Client: Which surface of the target does this nanobody cover? The target is a 4Fe-4S ferredoxin iron-sulfur binding domain-containing protein from Nitrososphaera.

Target sequence: MPIDPNFQANRVATTFENLKVWKNKISNLGIYGTNVAVDFDLCVGDGACIEVCPTNVFDWQGVGADRKALPSRERDCIYCFGCEAVCPKFAIRVSKP

Starting nanobody: QGQLVESGGGLVQPGGSLRLSCADAGDDVSLHLTAWYRQAPGKERELVARIDSSGTIGYADFVKGRFTISRDNAKSTLYLQMNSLKPEDTAMYYCARFVILGPRSLPTYWGQGTRVTVSA

In silico complex, binder last:
């Protein structure tokens, strides 16, 4: 399912490698990124978003079964919404700044 | 060539139903990921429903069983059956086609949209 469009209002931001990480009381890992947001508590490391992204927004974070799609270059997003559509867990939300 | 044209929008009372259609001129509709998106005034565009080439369907959480996406491959047409409509469903509804050609190649096509208004 899509990330709550108001996720920033109910979460505290920290930073990981120049990306914001948004957490609330129930988050384990949190939501990484802002305009291309990936919920690491939902992401299962399928890799569909990484494969299809035309502007190479994502990197793999972690290894093996624990890997996640990190939106390292969210500023390069062209807002095609393809990553949202292909994600099997609906872990990604794209929003224009 | 590969244009998407939505139809079926209109004005309806709460609790009513509409069926949206999206005509797709492409021959390979079954090879694509297709979806309905909506955008309400002052809000961001959001995914409503998707159907992939294998027929696997996903719905946004707000749908809650009220909408059904379907596809007629022989007619290259995507449908969205919307039941139990609420005022918050008022939006411009767009169909989208995501063509997965390979790594970092995802040509994406959007229609002009069809307006749905749900008012008491």
């Amino acid at each position: 399912m899509p990330i709550d469009p108001n996720f920033q209002a109910n979460r505290v931001a920290t930073t990981f490698e120049n990306l914001k990480v948004w957490k609330n009381k129930i988050s384990n890992l949190g939501i990484y990124g802002t305009n291309v947001a990936v919920d690491f508590d939902l992401c299962v490391g399928d890799g569909a978003c990484i494969e299809v992204c035309p502007t190479n927004v994502f990197d793999w974070q972690g290894v093996g079964a624990d890997r996640k799609a990190l939106p390292s270059r969210e500023r390069d997003c062209i807002y095609c919404f393809g990553c949202e559509a292909v994600c099997p867990k609906f872990a990604i939300r794209v929003s224009k700044p | 060539q590969g244009q998407l044209v939505e139809s079926g929008g209109g004005l309806v009372q709460p609790g009513g139903s509409l069926r949206l259609s999206c005509a797709d001129a492409g021959d390979d509709v079954s090879l694509h990921l297709t979806a309905w998106y909506r955008q309400a005034p002052g809000k961001e565009r959001e995914l409503v429903a998707r159907i992939d080439s294998s027929g696997t369907i996903g719905y946004a959480d707000f749908v809650k069983g009220r909408f059904t996406i379907s596809r007629d491959n022989a007619k290259s047409t995507l449908y969205l059956q919307m039941n139990s409509l609420k005022p918050e469903d008022t939006a411009m509804y767009y169909c989208a086609r995501f063509v997965i050609l390979g790594p970092r190649s995802l040509p994406t096509y959007w229609g002009q949209g069809t307006r749905v208004t749900v008012s008491a």

Consultant: It covers a largely nonpolar patch formed by target Phe81, Gly82, Ala85, Val86 and Phe90, and its CDR3 loop reaches target Glu51, Val52 and Asn56. Numbering is sequential along each chain, with no antibody scheme. All structures and outcomes here are computed predictions, plausible but unverified by measurement. Each variant is compared with its parent, the best design so far.

Client: Binder Pro103, in CDR3, grazes target Glu51. What is the predicted effect of P103R on binding?

Consultant: Decline. The variant has no reliable placement on the target, so contacts cannot explain why. The parent stays.

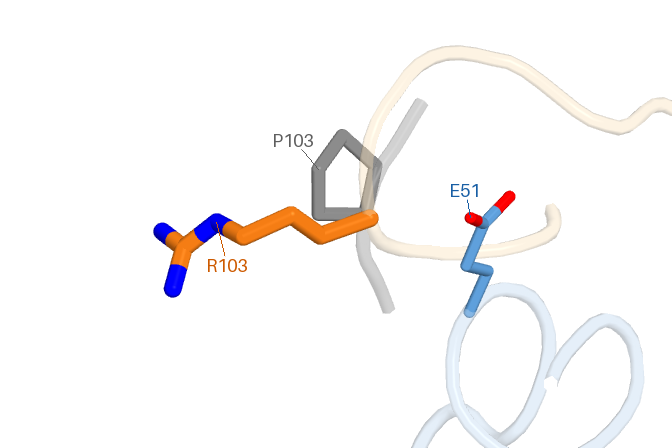
P103R beside target Glu51, with the old side chain gray, the new one orange and the target blue. Here and below, any dashes link polar atoms that lie close in one sampled model; the text goes by what most predictions agree on, which may be fewer bonds.

Client: Binder Pro107, also in CDR3, has no steady target contact. Is it correct that P107V outperforms the parent?

Consultant: Correct; predicted binding is far better, and this becomes the parent. Val107 has no steady contact either, but binder Arg104 gains a hydrogen bond to target Asn56. Removing proline's backbone constraint may let the loop settle more favorably.

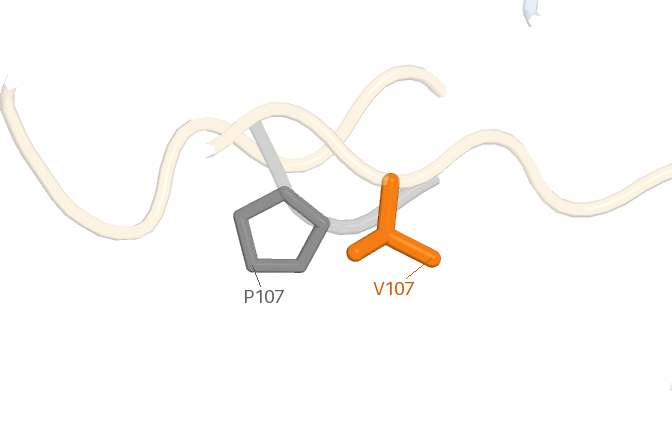
P107V, with no target residue near enough to draw.

Client: In the binder, Tyr59 of CDR2 brushes target Phe90. In CDR3, Phe98 lies against target Phe81, Gly82 and Ala85, and Leu106 against target Val52, Cys80 and Gly82. Is weaker binding expected from Y59M+F98Y+L106F?

Consultant: Yes, far weaker binding is predicted. No dependable pose emerges. An added hydroxyl and a bulkier ring may disturb close nonpolar packing, but this variant cannot apportion the blame.

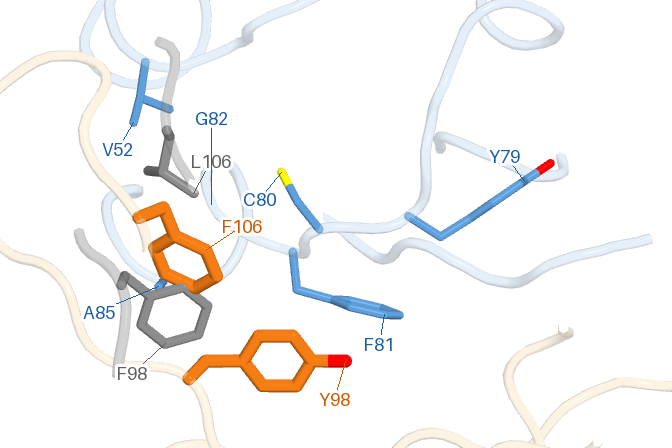
L106F and F98Y near target Val52, Cys80, Phe81, Gly82 and Ala85.

Client: Is L33Y+R50L+T108V expected to increase affinity? Binder Leu33, in CDR1, rests on target Ala85 and Val86. Binder Arg50, in CDR2, hydrogen-bonds to the backbone of target Ala85 and Cys87 and touches Phe90. Binder Thr108, in CDR3, hydrogen-bonds to the backbone of target Cys80.

Consultant: No; a large decrease is expected, and the binding geometry is uncertain. Leucine and valine side chains cannot supply those hydrogen bonds, and tyrosine may crowd position 33. Any of these could contribute.

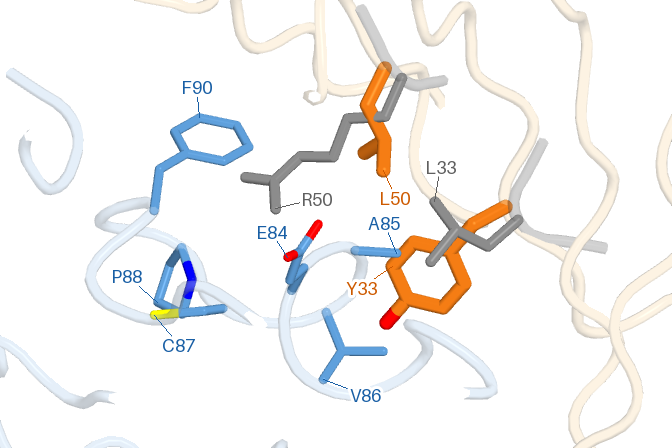
R50L and L33Y near target Ala85, Val86, Cys87 and Phe90.

Client: R50E+R104Q+L106F changes binder Arg50 and Leu106 again, along with Arg104, which pairs backbone to backbone with target Glu51, touches Cys53 and hydrogen-bonds to Asn56. What is the predicted consequence, briefly?

Consultant: A steep decline. The variant finds no convincing position. Glutamate cannot donate hydrogen bonds to backbone carbonyls as arginine does, which is one possible cause.

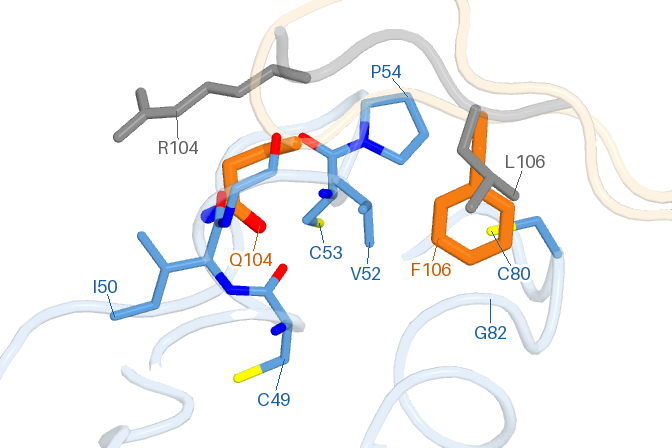
R104Q and L106F overlaid on the parent's pose, near target Glu51, Val52, Cys53, Cys80 and Gly82.

Client: Binder Leu31, in CDR1, has no lasting contact, while Pro103 and Ser105 skim target Glu51 and Val52, respectively. Is it correct that L31R+P103R+S105R outperforms the parent?

Consultant: Correct; it is predicted to bind better and becomes the parent. Binder Arg103 lies against target Glu51 and forms a salt bridge with it. Binder Arg31 makes no steady contact, and Arg105 only skims target Val52. The charge pairing may help, but P103R alone hurts the starting design, so any benefit seems to depend on Val107 or the accompanying arginines.

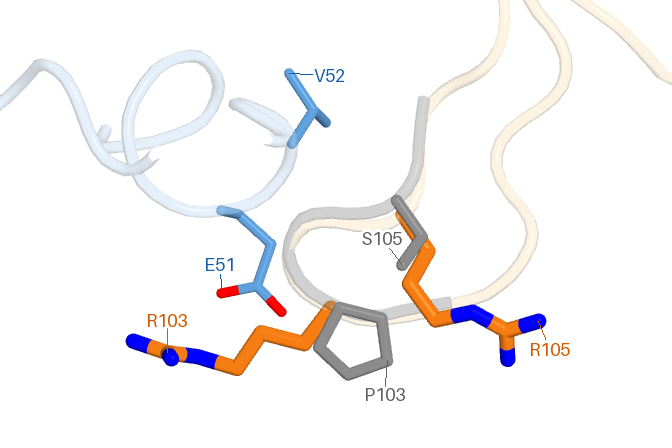
P103R and S105R beside target Glu51 and Val52.

Client: Binder Thr108 sits against target Cys80 and hydrogen-bonds to its backbone. Is T108L predicted to bind less well than the parent?

Consultant: Yes, much weaker binding is expected, with no trustworthy pose. Leucine is larger and lacks the hydroxyl, suggesting that this site favors a small hydrogen-bonding side chain.

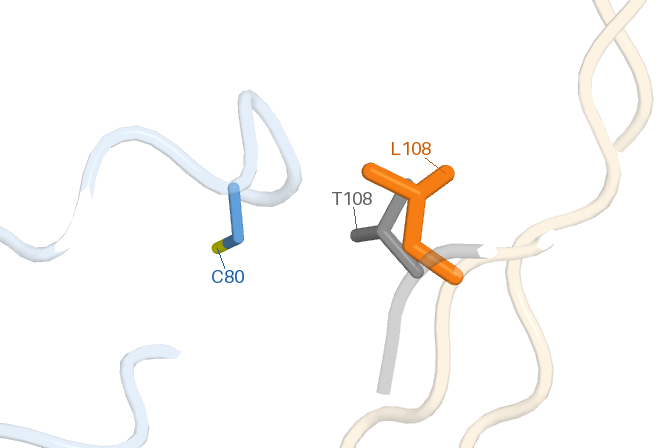
T108L beside target Cys80.

Client: Is D28N+L33P+L101P expected to increase affinity? Binder Asp28 in CDR1 and Leu101 in CDR3 lack steady contacts, whereas Leu33 covers target Ala85 and Val86.

Consultant: No; a large decrease is expected. None of the new residues holds a target contact. Losing leucine's nonpolar packing is a likely contributor, though either proline could also distort its loop.

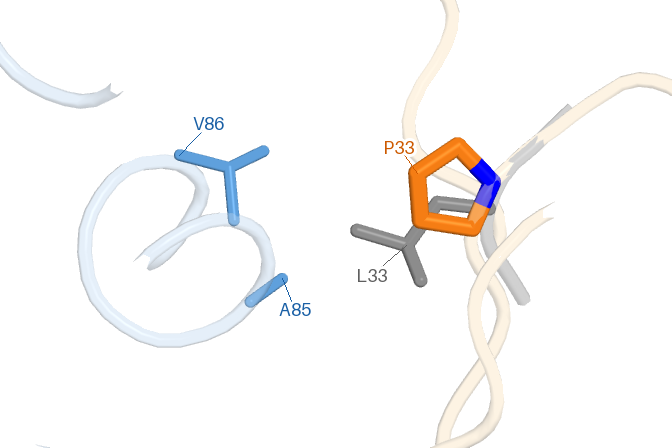
L33P beside target Ala85 and Val86.

Client: R50I+Y59F+R104Y replaces binder Arg50, bonded to the target backbone, Tyr59, at the edge of target Phe90, and Arg104, which meets target Glu51, Cys53 and Asn56. How would you sum up the predicted effect?

Consultant: A large decline. No reliable complex emerges. Losing the hydrogen bonds of the arginine side chains is a plausible cause, but no mutation is isolated.

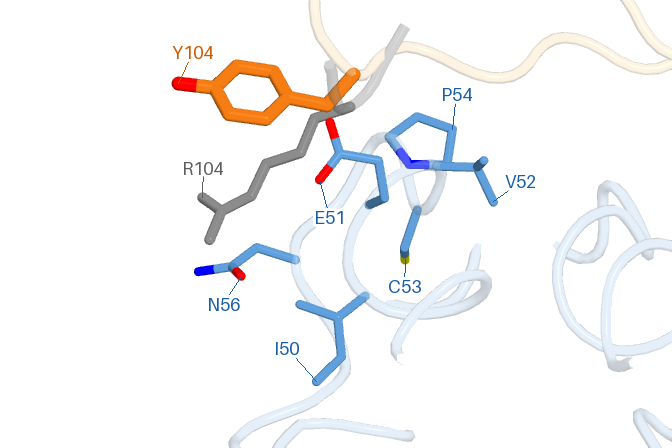
R104Y overlaid on the parent's pose, near target Glu51, Cys53 and Asn56.

Client: Is it correct that G58F+R104Y+T108V outperforms the parent? Binder Gly58, in CDR2, just reaches target Phe90, while binder Arg104 and Thr108 hold target Asn56 and Cys80, respectively.

Consultant: Incorrect; it is predicted to do far worse, and its placement is unresolved. Valine keeps threonine's shape without its hydroxyl, which fits a need for that hydrogen bond, although either new aromatic ring could also interfere.

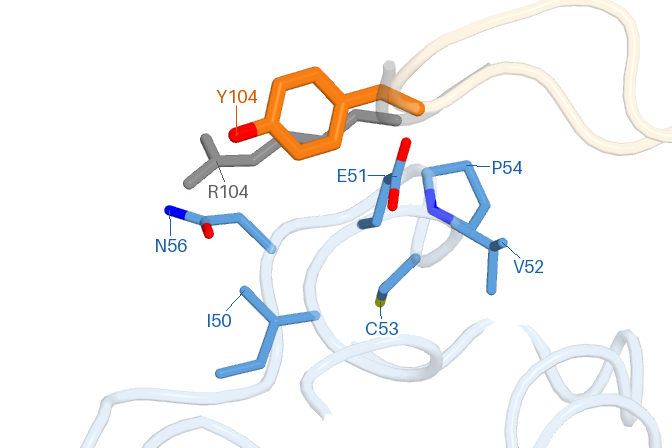
R104Y near target Ile50, Glu51, Cys53 and Asn56.

Client: In the present parent, binder Leu106 nestles against target Val52 and Gly82. Is weaker binding expected from L106F alone?

Consultant: Yes, far weaker binding is predicted. The ring touches target Val52, Gly82 and also Cys80, but binder Thr108 loses its packing against that cysteine. The larger side chain seems to gain contact at its neighbor's expense, and it may also harm the earlier combinations containing it.

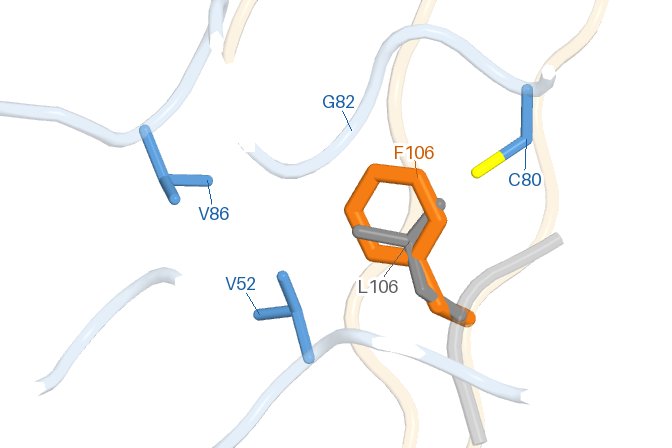
L106F among target Val52, Cys80, Gly82 and Val86.

Client: Is I57T+R104H+R105Y expected to increase affinity? Binder Ile57, in CDR2, has no stable contact, Arg104 engages target Glu51, Cys53 and Asn56, and binder Arg105 grazes target Val52.

Consultant: No; essentially no change is expected, so the parent stays. Binder His104 keeps the backbone pairing with target Glu51 and trades arginine's other contacts for hydrogen bonds to the backbone of target Ile50 and Cys53, which may compensate. Binder Thr57 and Tyr105 remain as peripheral as their predecessors.

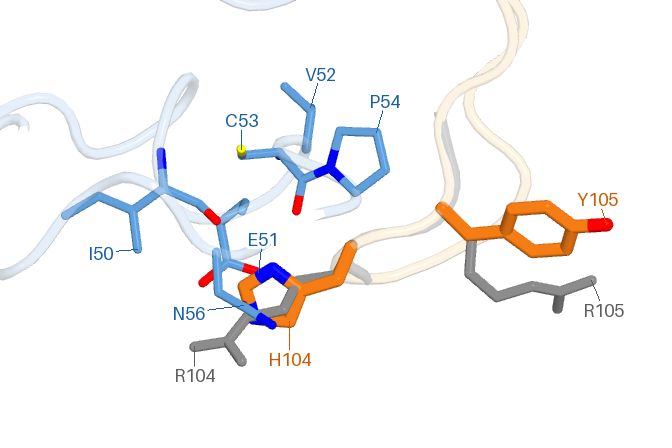
R104H and R105Y near target Ile50, Glu51, Val52, Cys53 and Asn56.

Client: Binder Gly102, in CDR3, lightly touches target Glu51. Briefly, what is the predicted consequence of G102V?

Consultant: A sharp decline. Valine makes no steady contact. Binder Arg103 loses its packing against target Glu51, and binder Arg104 loses both its backbone bond to that glutamate and its packing against target Cys53. Glycine probably permits a loop shape that branched valine resists.

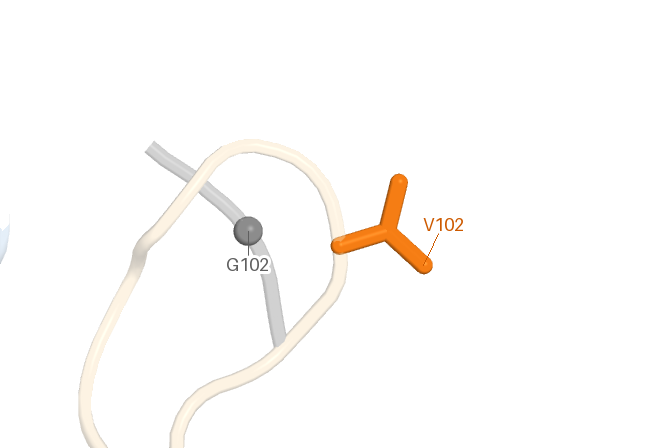
G102V, with no target residue near enough to draw.

Client: G58H+R104N+R105I alters binder Gly58 and Arg105, which brush target Phe90 and Val52, and binder Arg104, on target Glu51, Cys53 and Asn56. Is it correct that it outperforms the parent?

Consultant: Incorrect; it is predicted to underperform. Binder Asn104 hydrogen-bonds to the backbone of target Ile50, Glu51 and Cys53, while binder Ile105 hardly meets target Val52. Binder His58 now leans on target Phe90, but the binder's framework Leu47 loses its contact there. That exchange may cost more than the new bonds return.

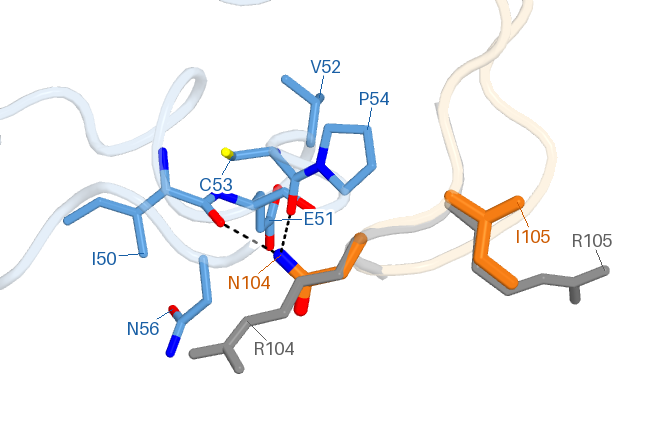
R104N and R105I near target Ile50, Glu51, Val52 and Cys53.

Client: Is Y59I+F98D+I100L predicted to bind less well than the parent? Binder Tyr59 skims target Phe90, binder Phe98 covers target Phe81, Gly82 and Ala85, and binder Ile100, in CDR3, rests on target Val52.

Consultant: Yes, far weaker binding is expected, without a credible pose. Putting charged aspartate on a nonpolar patch in place of an aromatic ring is the likeliest cause, though it is not isolated.

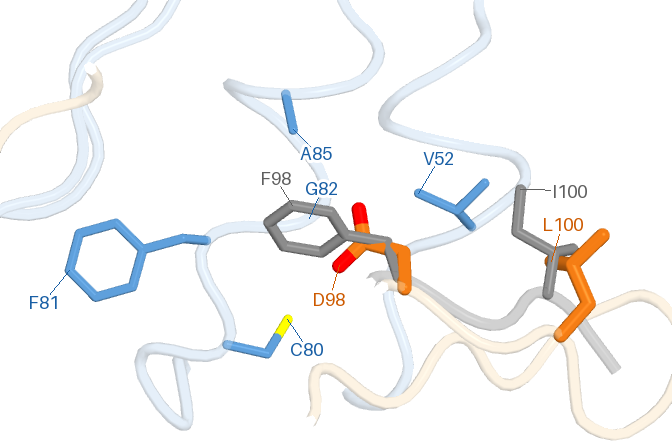
F98D and I100L overlaid on the parent's pose, near target Val52, Phe81, Gly82 and Ala85.

Client: Binder Thr56, in CDR2, has no persistent target contact. Is T56K expected to increase affinity?

Consultant: No; about the same affinity is expected, and the parent stays. Lysine makes no steady contact either, probably because this position lies outside the interface.

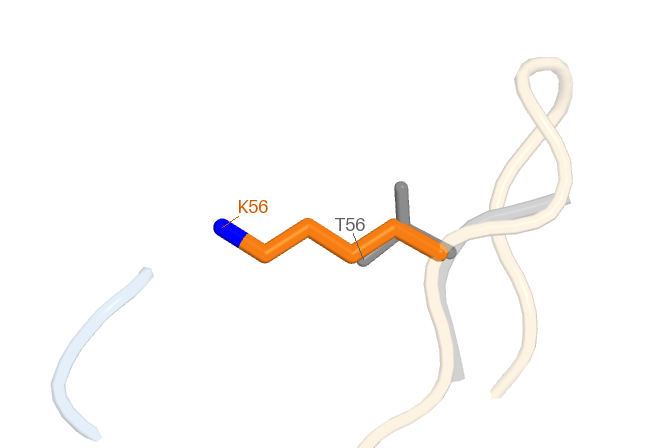
T56K, with no target residue near enough to draw.

Client: Which design is best overall?

Consultant: The one carrying L31R+P103R+S105R+P107V. It is predicted to bind far better than the starting design, with moderate confidence in its interface.

Final sequence: QGQLVESGGGLVQPGGSLRLSCADAGDDVSRHLTAWYRQAPGKERELVARIDSSGTIGYADFVKGRFTISRDNAKSTLYLQMNSLKPEDTAMYYCARFVILGRRRLVTYWGQGTRVTVSA

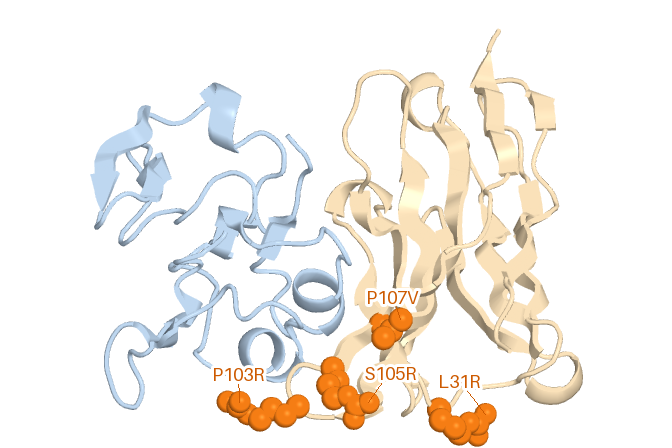
The final complex, with the target pale blue, the binder pale orange and the side chains changed by L31R+P103R+S105R+P107V as orange spheres.

Client: What does this target want from a binder?

Consultant: The predictions favor closely fitted nonpolar side chains: binder Phe98 and Trp110 on target Phe81, binder Leu33 on target Ala85 and Val86, binder Leu47 on target Phe90, and binder Ile100 and Leu106 on target Val52. They also favor hydrogen-bond donors facing the target backbone, supplied by binder Tyr37, Arg50 and Thr108. Salt bridges join binder Glu44 to target Arg93 and binder Arg103 to target Glu51.

In CDR3, they favor glycine at 102, valine over proline at 107, and a residue at 104 that pairs with the backbone of target Glu51, where histidine appears tolerable in place of arginine. They argue against phenylalanine at binder position 106, leucine at 108 and valine at 102. Less certainly, since the mutations come in groups, they disfavor giving up the binder's Leu33, Arg50 or Phe98.